# Designing a nanobody against an addiction module antidote protein

This site poses a mixed chemical problem: its helices display methionine, leucine, isoleucine and tyrosine side chains close to acidic and polar groups. A binder has to cover the greasy surface without leaving those polar neighbours buried and unpaired. The target is the addiction module antidote protein of Ferrovum myxofaciens, and the binder is a nanobody.

Target sequence: MKDRAHDEAMAEMFRDDPGYAIQLLNSILEDGDQSELLITLRQMTKAFGGVQTVAETAHLSTTQLYRTLSPEGNPVLSSLSAILKAMGLRLAVQSVQTPHAHA

Starting nanobody: QVQLQESGGGLVAAGGSLRLSCAASGNIKGILVMGWYRQAPGKERELVASITISDGTNYADSVKGRFTISRDNAKNTVYLAMASLKPEDTAVYYCAAARRFPPGRRFPRPEDYNYWGQGTQVTVSS

In silico complex, binder last:
Amino acid sequence: MKDRAHDEAMAEMFRDDPGYAIQLLNSILEDGDQSELLITLRQMTKAFGGVQTVAETAHLSTTQLYRTLSPEGNPVLSSLSAILKAMGLRLAVQSVQTPHAHA
Amino acid sequence: QVQLQESGGGLVAAGGSLRLSCAASGNIKGILVMGWYRQAPGKERELVASITISDGTNYADSVKGRFTISRDNAKNTVYLAMASLKPEDTAVYYCAAARRFPPGRRFPRPEDYNYWGQGTQVTVSS
């Protein structure tokens, strides 16, 4: 399946450079769309603990995890938070004029 | 924008070394990837090396072990240290920068880079 091959290639990149994966996710949160966000999260689950481990920790089946993180998905906030937490991440709020992040 | 200015190109004998610099200016916040591409006459532009904001590097097979990409955040500059140069390395070298690449793309393409320098010529004589 072509999407799985691309996801695995991206997961390899994220395993080799986890700091980039996190910065990429934050960049998408700033001005990307929901499908970009969900695809990137799917690739990160493969890199950051594996799909089965993330699904178990988030109390989802692997099938549910893939559906939730499809480009057409629309996870509720609790699901998104659980998936992030399973990868050791959490959502945070910043003002758009923070001294450390914006020019 | 973002302006990218390359420097350090020139003529060098085979086996020699050069260091290219790419200084970034303007609204550089949010740039996650910078890299070097090269284009020889009659050939397509090809990746030489790239570096992410977290220092992840990628190299073309033809330059591995000979070229090193690095960055200096204080100067907003990316470097390409080129050693053991060969006549085949002769090309115009371009600095490129991107905010991010489209998700699901295994290999970034030149069109995925948002900003490009004007290029610097590297000529390696035998």

All structures and outcomes here come from computational prediction, not from measurement. Numbering runs sequentially along each chain, without an antibody scheme. Substitutions are always in the binder, and each design is built on and compared with the current lead, initially the starting nanobody.

## The central helix and its acidic end

Could Leu32Tyr + Gly56Tyr + Gly104Ser + Arg106Tyr weaken the interaction with the target?

Result: Yes, it is predicted to weaken it greatly. In the current lead, Leu32 rests against target Tyr20, Gln23 and Leu24, the Gly56 backbone hydrogen-bonds to target Asp17, and Arg106 touches target Ala9. Three tyrosines may crowd these sites, but the variant cannot be placed reliably.

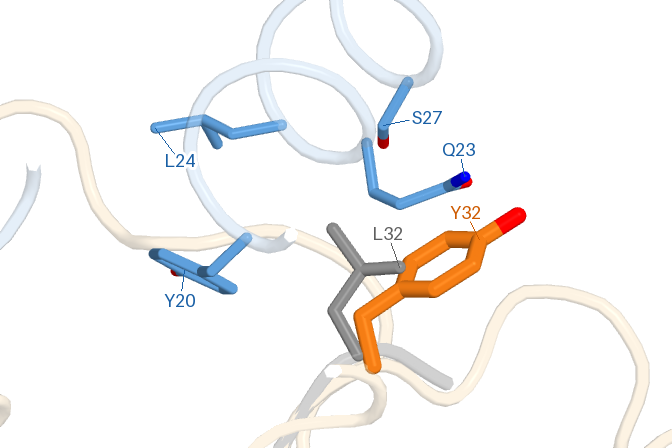
Leu32Tyr laid onto the earlier pose, with the old side chain gray, the new one orange, and target Tyr20, Gln23, Leu24 and Ser27 blue. In every panel, a dashed line is a polar contact in that particular model; the text follows the consensus of the predictions, so the two can differ.

Up, down or flat: how does Asn27Lys + Arg100Lys affect predicted binding?

Result: Far down. Binder Asn27 has no lasting contact, whereas Arg100 lies against target Leu24, Ser27 and Ile28, hydrogen-bonds to that serine, and pairs with target Asp31 and Glu36. No dependable pose emerges, but lysine probably cannot reproduce the network of arginine's broad guanidinium group.

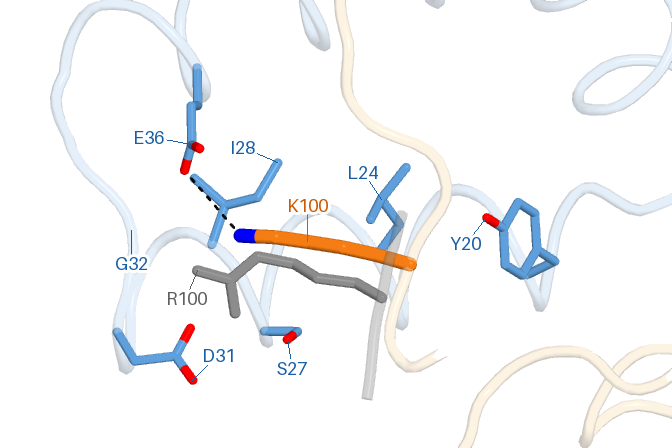
Arg100Lys beside target Leu24, Ser27, Asp31 and Glu36.

Does Arg99Glu leave the target bound more firmly than the current lead does?

Result: No, less firmly, by prediction. Arg99 forms a salt bridge with target Asp31. The variant's placement is uncertain, but glutamate plausibly turns that attraction into repulsion.

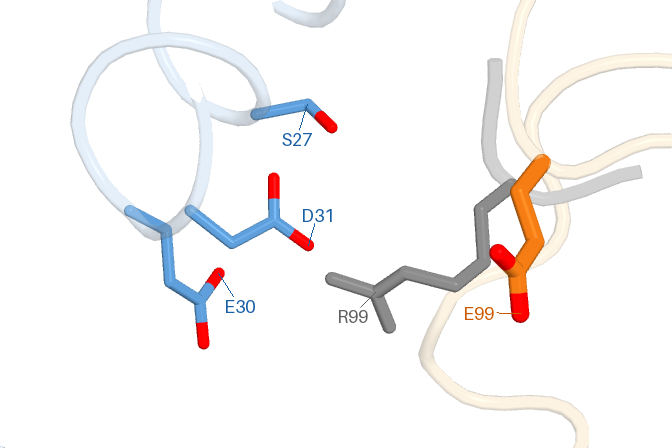
Arg99Glu near target Ser27, Glu30 and Asp31.

## CDR3 and the target's first helix

Could Ser54Gly + Arg99Lys + Phe101Thr + Gly104Asn weaken the interaction?

Result: Unlikely; it is predicted to strengthen it, and this design becomes the current lead. Gly54 gives up serine's hydrogen bonds to target Asp17 and Tyr20, while Lys99 keeps the bridge to target Asp31. Positions 101 and 104, previously marginal, gain backbone hydrogen bonds to target Tyr20 and His6, respectively. The Pro103 backbone also bonds to target Gln43, and Arg106 pairs with target Glu12. A better-seated CDR3 may explain the gain, though no single substitution can be credited.

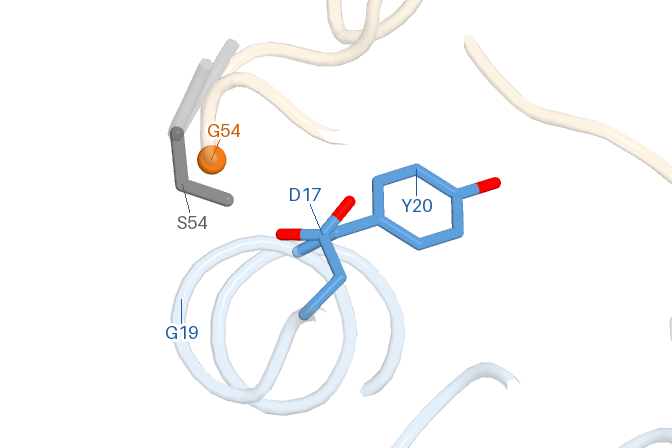
Ser54Gly beside target Asp17, Gly19 and Tyr20.

Up, down or flat: where does Arg100Ser + Arg106Leu take predicted binding?

Result: Sharply down, with no trustworthy pose. Serine is probably too short for the Arg100 network, and leucine cannot keep the Arg106 salt bridge to target Glu12.

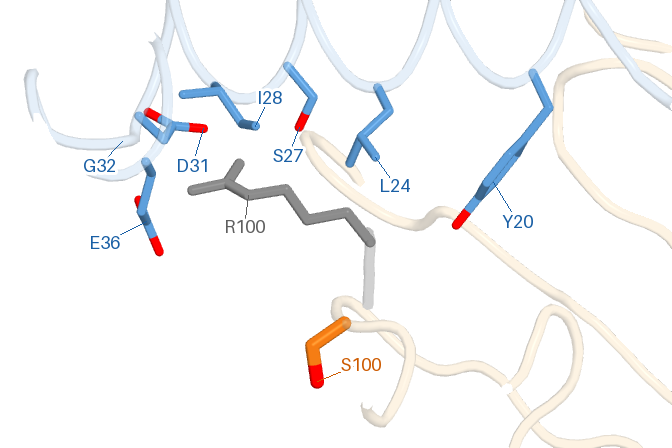
Arg100Ser with target Leu24, Ser27, Asp31 and Glu36.

Is the target held more firmly with Val33Ile + Arg106Pro?

Result: Yes, more firmly in the prediction, and both substitutions join the current lead. Ile33 touches target Tyr20, as valine does. Pro106 gives up the bridge to target Glu12 but covers target Met10 as well as Met13, nonpolar partners that may suit its compact ring. Thr101 and Asn104 gain packing against target Tyr20 and His6, respectively, although Pro103 loses touch with target Glu36 and Ile39.

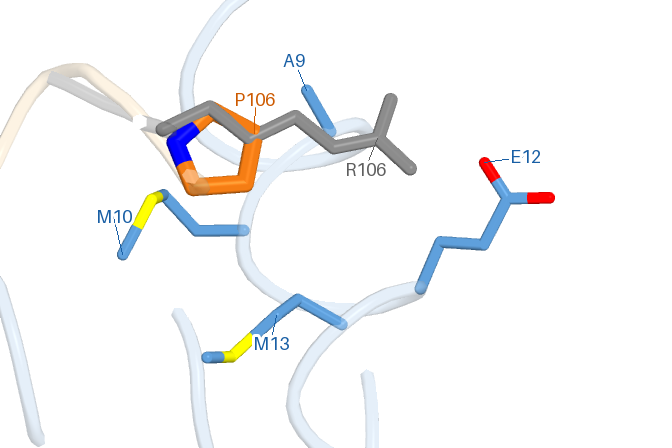
Arg106Pro beside target Ala9, Met10, Glu12 and Met13.

## CDR2 and the loop at target Asp17

Could Lys29Asp + Gly54Asp + Asp55Thr + Pro103Val weaken the interaction?

Result: Yes, a large loss is predicted. Asp54 puts a negative charge beside target Asp17, and Asp29 drops lysine's contacts with target Gln97. The Gly56 hydrogen bond and Lys99 salt bridge also disappear, and Thr55 makes no stable contact. Val103 gains packing against target Ile39, but repulsion and lost polar contacts seem to outweigh the gains.

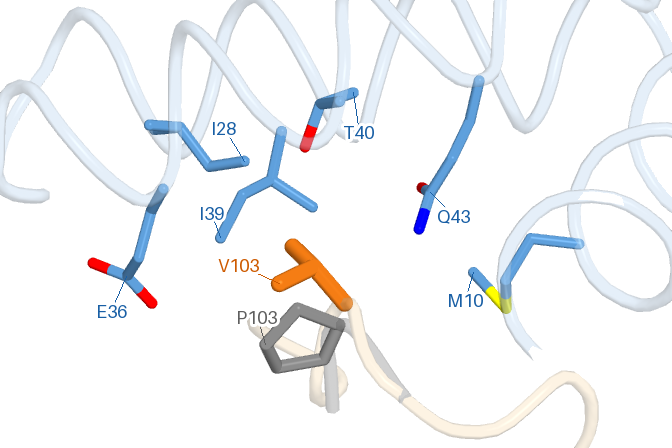
Pro103Val near target Glu36, Ile39 and Gln43.

Up, down or flat: how does Gly56Arg + Pro106Leu affect predicted binding?

Result: Down. Arg56 reaches target Met13 and Asp16 but forfeits the backbone bond to target Asp17. Leu106 covers target Ala9 and Met10 instead of Met10 and Met13. Binder Thr52 and Thr101 lose their hydrogen bonds, suggesting that the new contacts come at the cost of the existing fit.

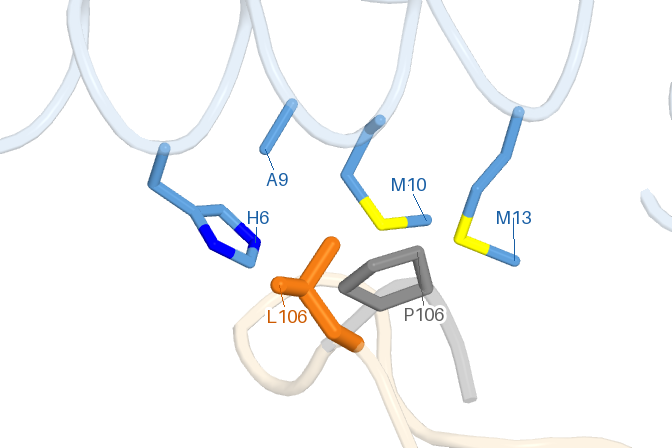
Pro106Leu with target His6, Ala9, Met10 and Met13.

Does Gly56Asp leave the target bound more firmly?

Result: No, far less firmly, as modelled, and no reliable pose is found. Aspartate may repel target Asp17, the partner of the Gly56 backbone. Since arginine also loses that bond, glycine's small size and flexibility may matter too.

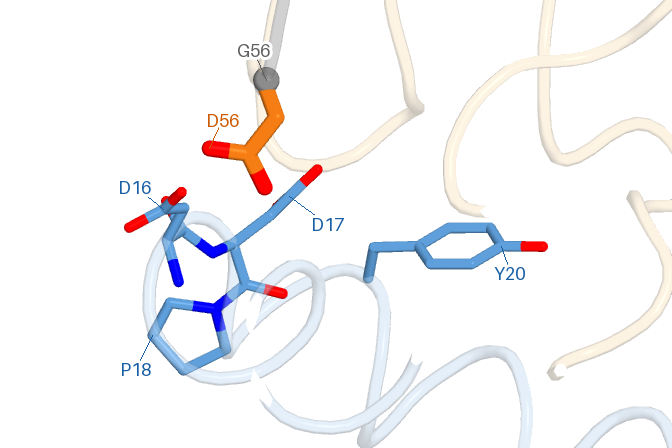
Gly56Asp laid onto the earlier pose near target Asp16, Asp17 and Tyr20.

## Around target Tyr20 and Leu24

Could Thr101Arg weaken the interaction?

Result: Yes, weaker binding is expected. Thr101 nestles against target Tyr20 and hydrogen-bonds to it through both backbone and side chain, whereas arginine only grazes it. The longer side chain seems to unsettle its neighbours too: Lys99 loses its salt bridge, and Arg100 its hydrogen bonds to target Ser27.

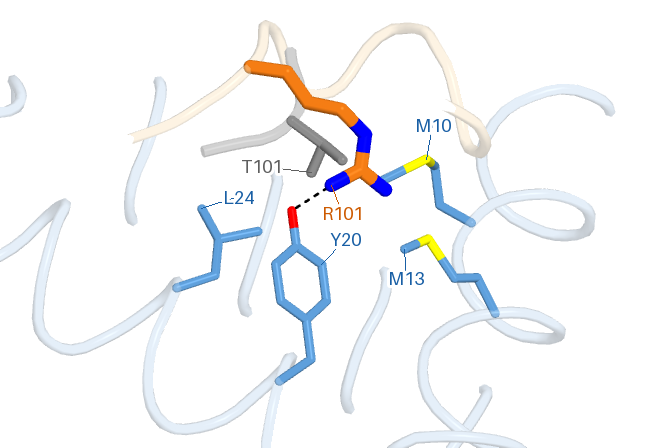
Thr101Arg beside target Met10, Met13, Tyr20 and Leu24.

Up, down or flat: what does Ile53Phe do to predicted binding?

Result: Down. Isoleucine sits against target Gln23, which phenylalanine hardly contacts. The flat ring apparently fits less well, and a new Gly54 backbone bond to that glutamine does not compensate.

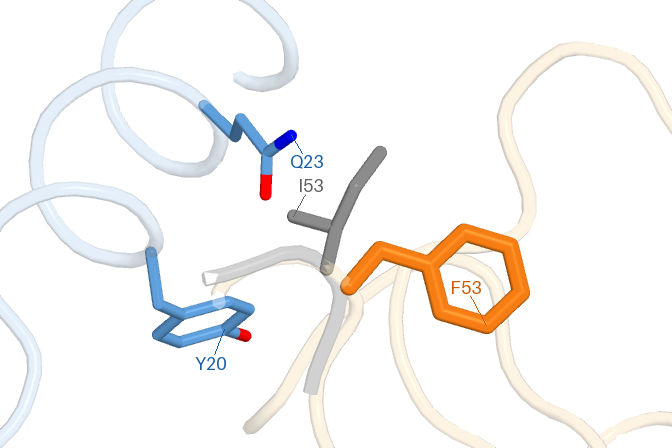
Ile53Phe with target Tyr20 and Gln23.

Would Arg100Leu + Pro103Met hold the target more firmly?

Result: No, the predicted hold is much weaker. Leu100 makes none of arginine's polar bonds and only brushes target Leu24, Ser27 and Ile28, so hydrophobicity alone seems insufficient here. Met103 adds contact with target Glu36, but the Lys99 bridge and the Thr101 backbone bond are lost.

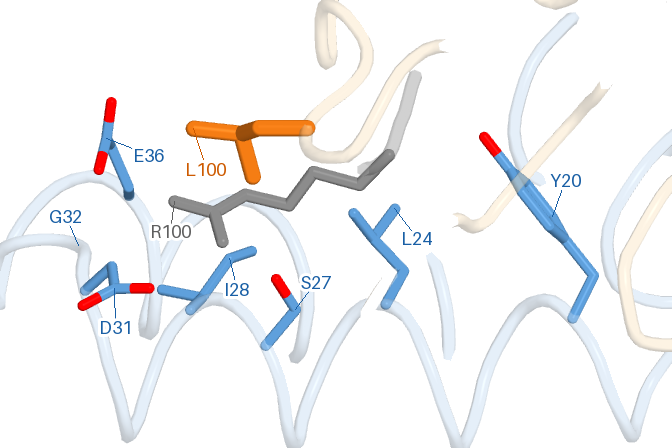
Arg100Leu among target Leu24, Ser27, Ile28, Asp31 and Glu36.

Could Gly54Leu + Asp55Trp weaken the interaction?

Result: Yes, severely, according to the prediction. Leu54 meets target Gly19, while Trp55 finds no lasting partner. Ile53 loses its packing against target Gln23, as does Asn104 against target His6. These modest changes do not fully explain so large a drop.

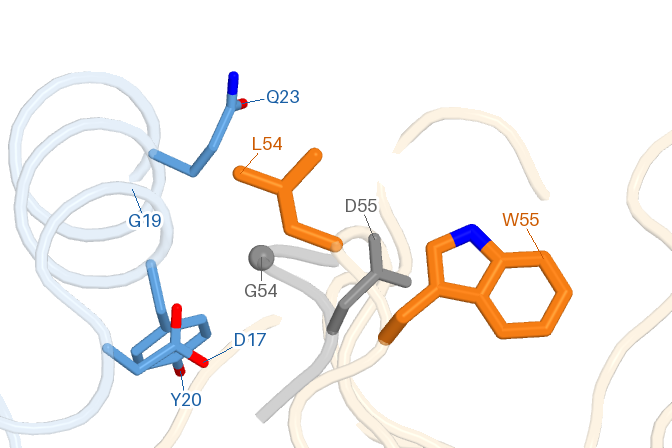
Gly54Leu + Asp55Trp near target Asp17, Gly19, Tyr20 and Gln23.

Up, down or flat: how does Lys29Phe + Gly54Lys + Gly56Ser + Arg100Lys affect predicted binding?

Result: Far down. The design alters the residues that bond to target Gln97, Asp17 and Ser27, among others. Earlier designs make the loss of Arg100 and Gly56 suspect, but without a credible pose the cause stays open.

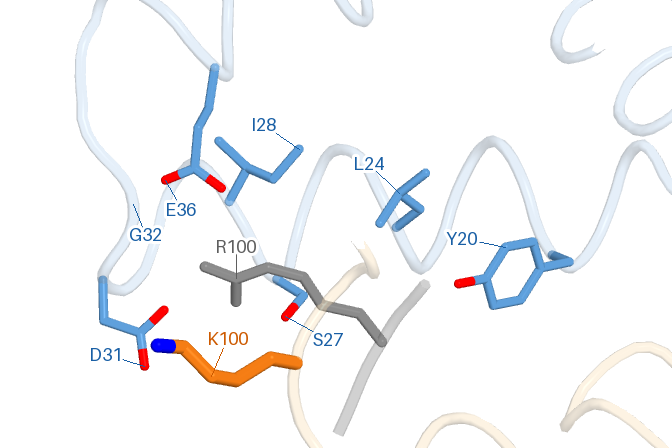
Arg100Lys laid onto the earlier pose beside target Ser27, Asp31 and Glu36.

Does Ile33Val + Arg100Lys + Thr101Phe + Pro103Glu give a firmer hold?

Result: No, a far looser one is predicted. Of arginine's network, Lys100 keeps only the bridge to target Glu36, suggesting that charge alone is not enough. Val33 and Phe101 scarcely reach target Tyr20, and Glu103 loses the backbone bond to target Gln43.

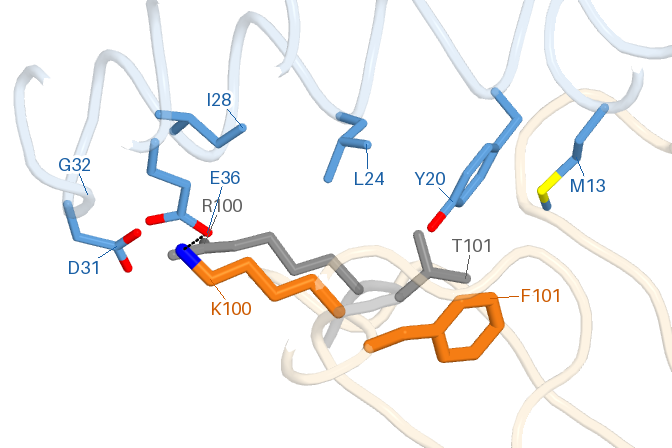
Arg100Lys + Thr101Phe with target Tyr20, Leu24, Asp31 and Glu36.

Could Gly54Ser + Lys99Arg + Thr101Pro + Pro106Phe weaken the interaction?

Result: Yes, the computed loss is large. Ser54 regains its hydrogen bonds, but Pro101, lacking both a hydroxyl and a backbone NH, makes none to target Tyr20. Arg99 fails to hold target Asp31, and Phe106 touches target Ala9 instead of the methionines. These CDR3 losses probably dominate.

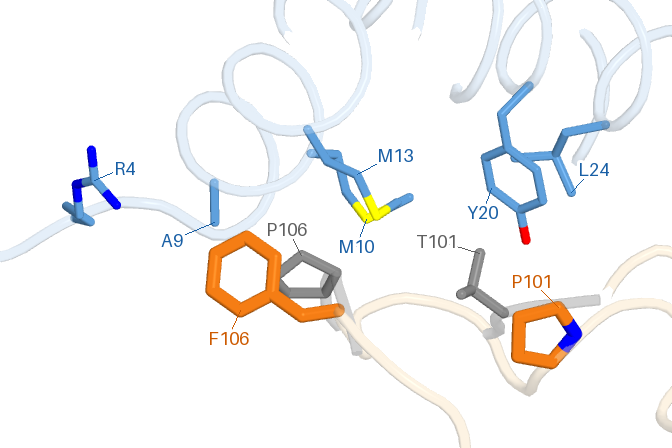
Thr101Pro + Pro106Phe near target Ala9, Met10, Met13 and Tyr20.

Up, down or flat: how does Leu32Lys change predicted binding?

Result: Down. Both side chains lie against target Tyr20 and Gln23, so the contacts do not explain the difference. Partly burying an unpaired charge is one possible cost.

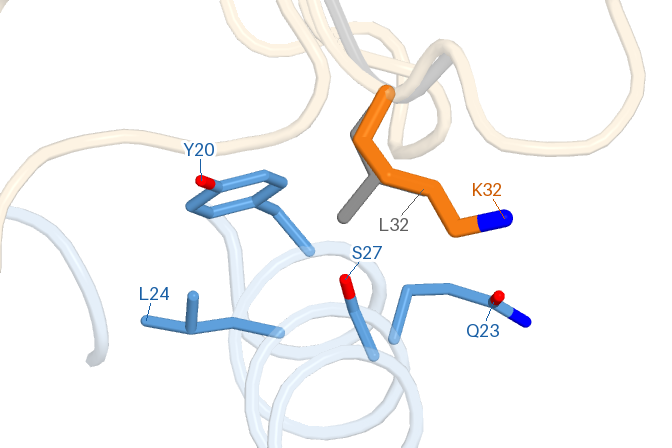
Leu32Lys beside target Tyr20, Gln23 and Leu24.

## The tip of CDR3

Does Pro103Ile leave the target bound more firmly?

Result: Yes, firmer binding is predicted, and Ile103 joins the current lead. Proline's backbone bond to target Gln43 gives way to packing against target Glu36 and Ile39, while Asn104 now hydrogen-bonds to that glutamine. The branched side chain plausibly adds nonpolar contact while the loop keeps its polar partner.

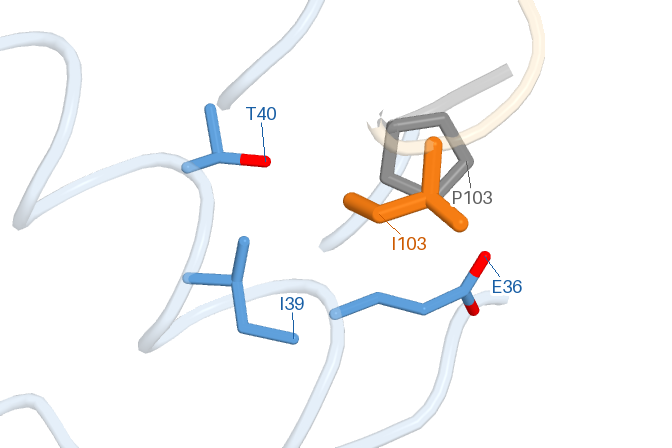
Pro103Ile with target Glu36, Ile39 and Thr40.

Could Gly54Ser + Lys99Arg + Asn104Gly + Pro106Arg weaken the interaction?

Result: Yes, restoring these starting residues is predicted to weaken it. Ser54 recovers its hydrogen bonds and Arg99 keeps the salt bridge. However, Gly104 largely lets go of target His6 and Gln43, and Arg106 trades packing against target Ala9, Met10 and Met13 for a bridge to target Glu12. The latter two changes are the likelier causes.

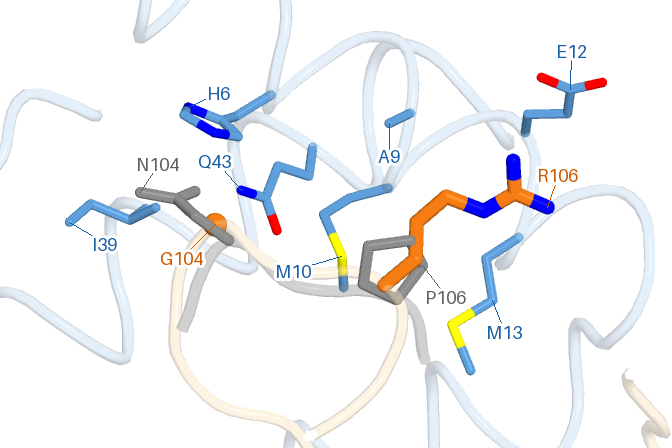
Asn104Gly + Pro106Arg near target His6, Met10, Glu12, Met13 and Gln43.

## What the target wants from a binder

The best design carries Val33Ile + Ser54Gly + Arg99Lys + Phe101Thr + Pro103Ile + Gly104Asn + Arg106Pro. It is predicted to bind far better than the starting nanobody, with moderate confidence in the modelled interface.

Final nanobody: QVQLQESGGGLVAAGGSLRLSCAASGNIKGILIMGWYRQAPGKERELVASITIGDGTNYADSVKGRFTISRDNAKNTVYLAMASLKPEDTAVYYCAAAKRTPINRPFPRPEDYNYWGQGTQVTVSS

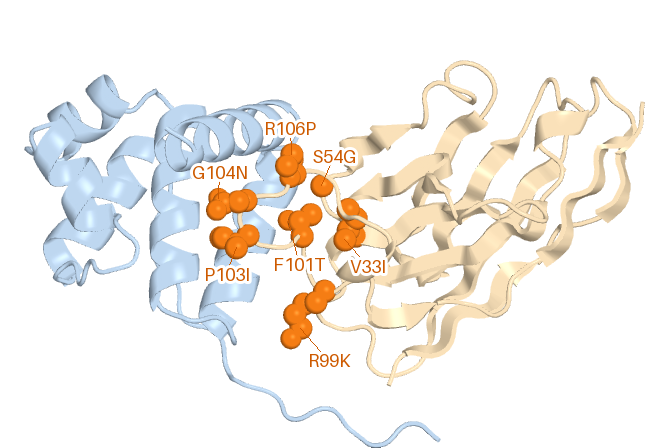
The whole final complex, with the target pale blue, the binder pale orange, and side chains that differ from the start as orange spheres.

The predictions favor positive side chains facing target Asp31: lysine or arginine at binder position 99, and arginine at 100, where it also packs along the helix and bonds to target Ser27. Every design lacking Arg100 fares far worse, though each has other substitutions too. Further along CDR3, they favor small, polar Thr101 against target Tyr20, branched Ile103 against target Ile39, Asn104 between target His6 and Gln43, and compact Pro106 on the methionines. Support for Asn104 and Pro106 comes only from combined substitutions.

In the other loops, the predictions favor aliphatic Leu32 and Ile53 near target Gln23, with Thr52 and Gly56 hydrogen-bonding to target Asp17. They disfavor acidic side chains near the target's aspartates, positive charge at binder positions 32 and 101, and added bulk across binder positions 53 to 56.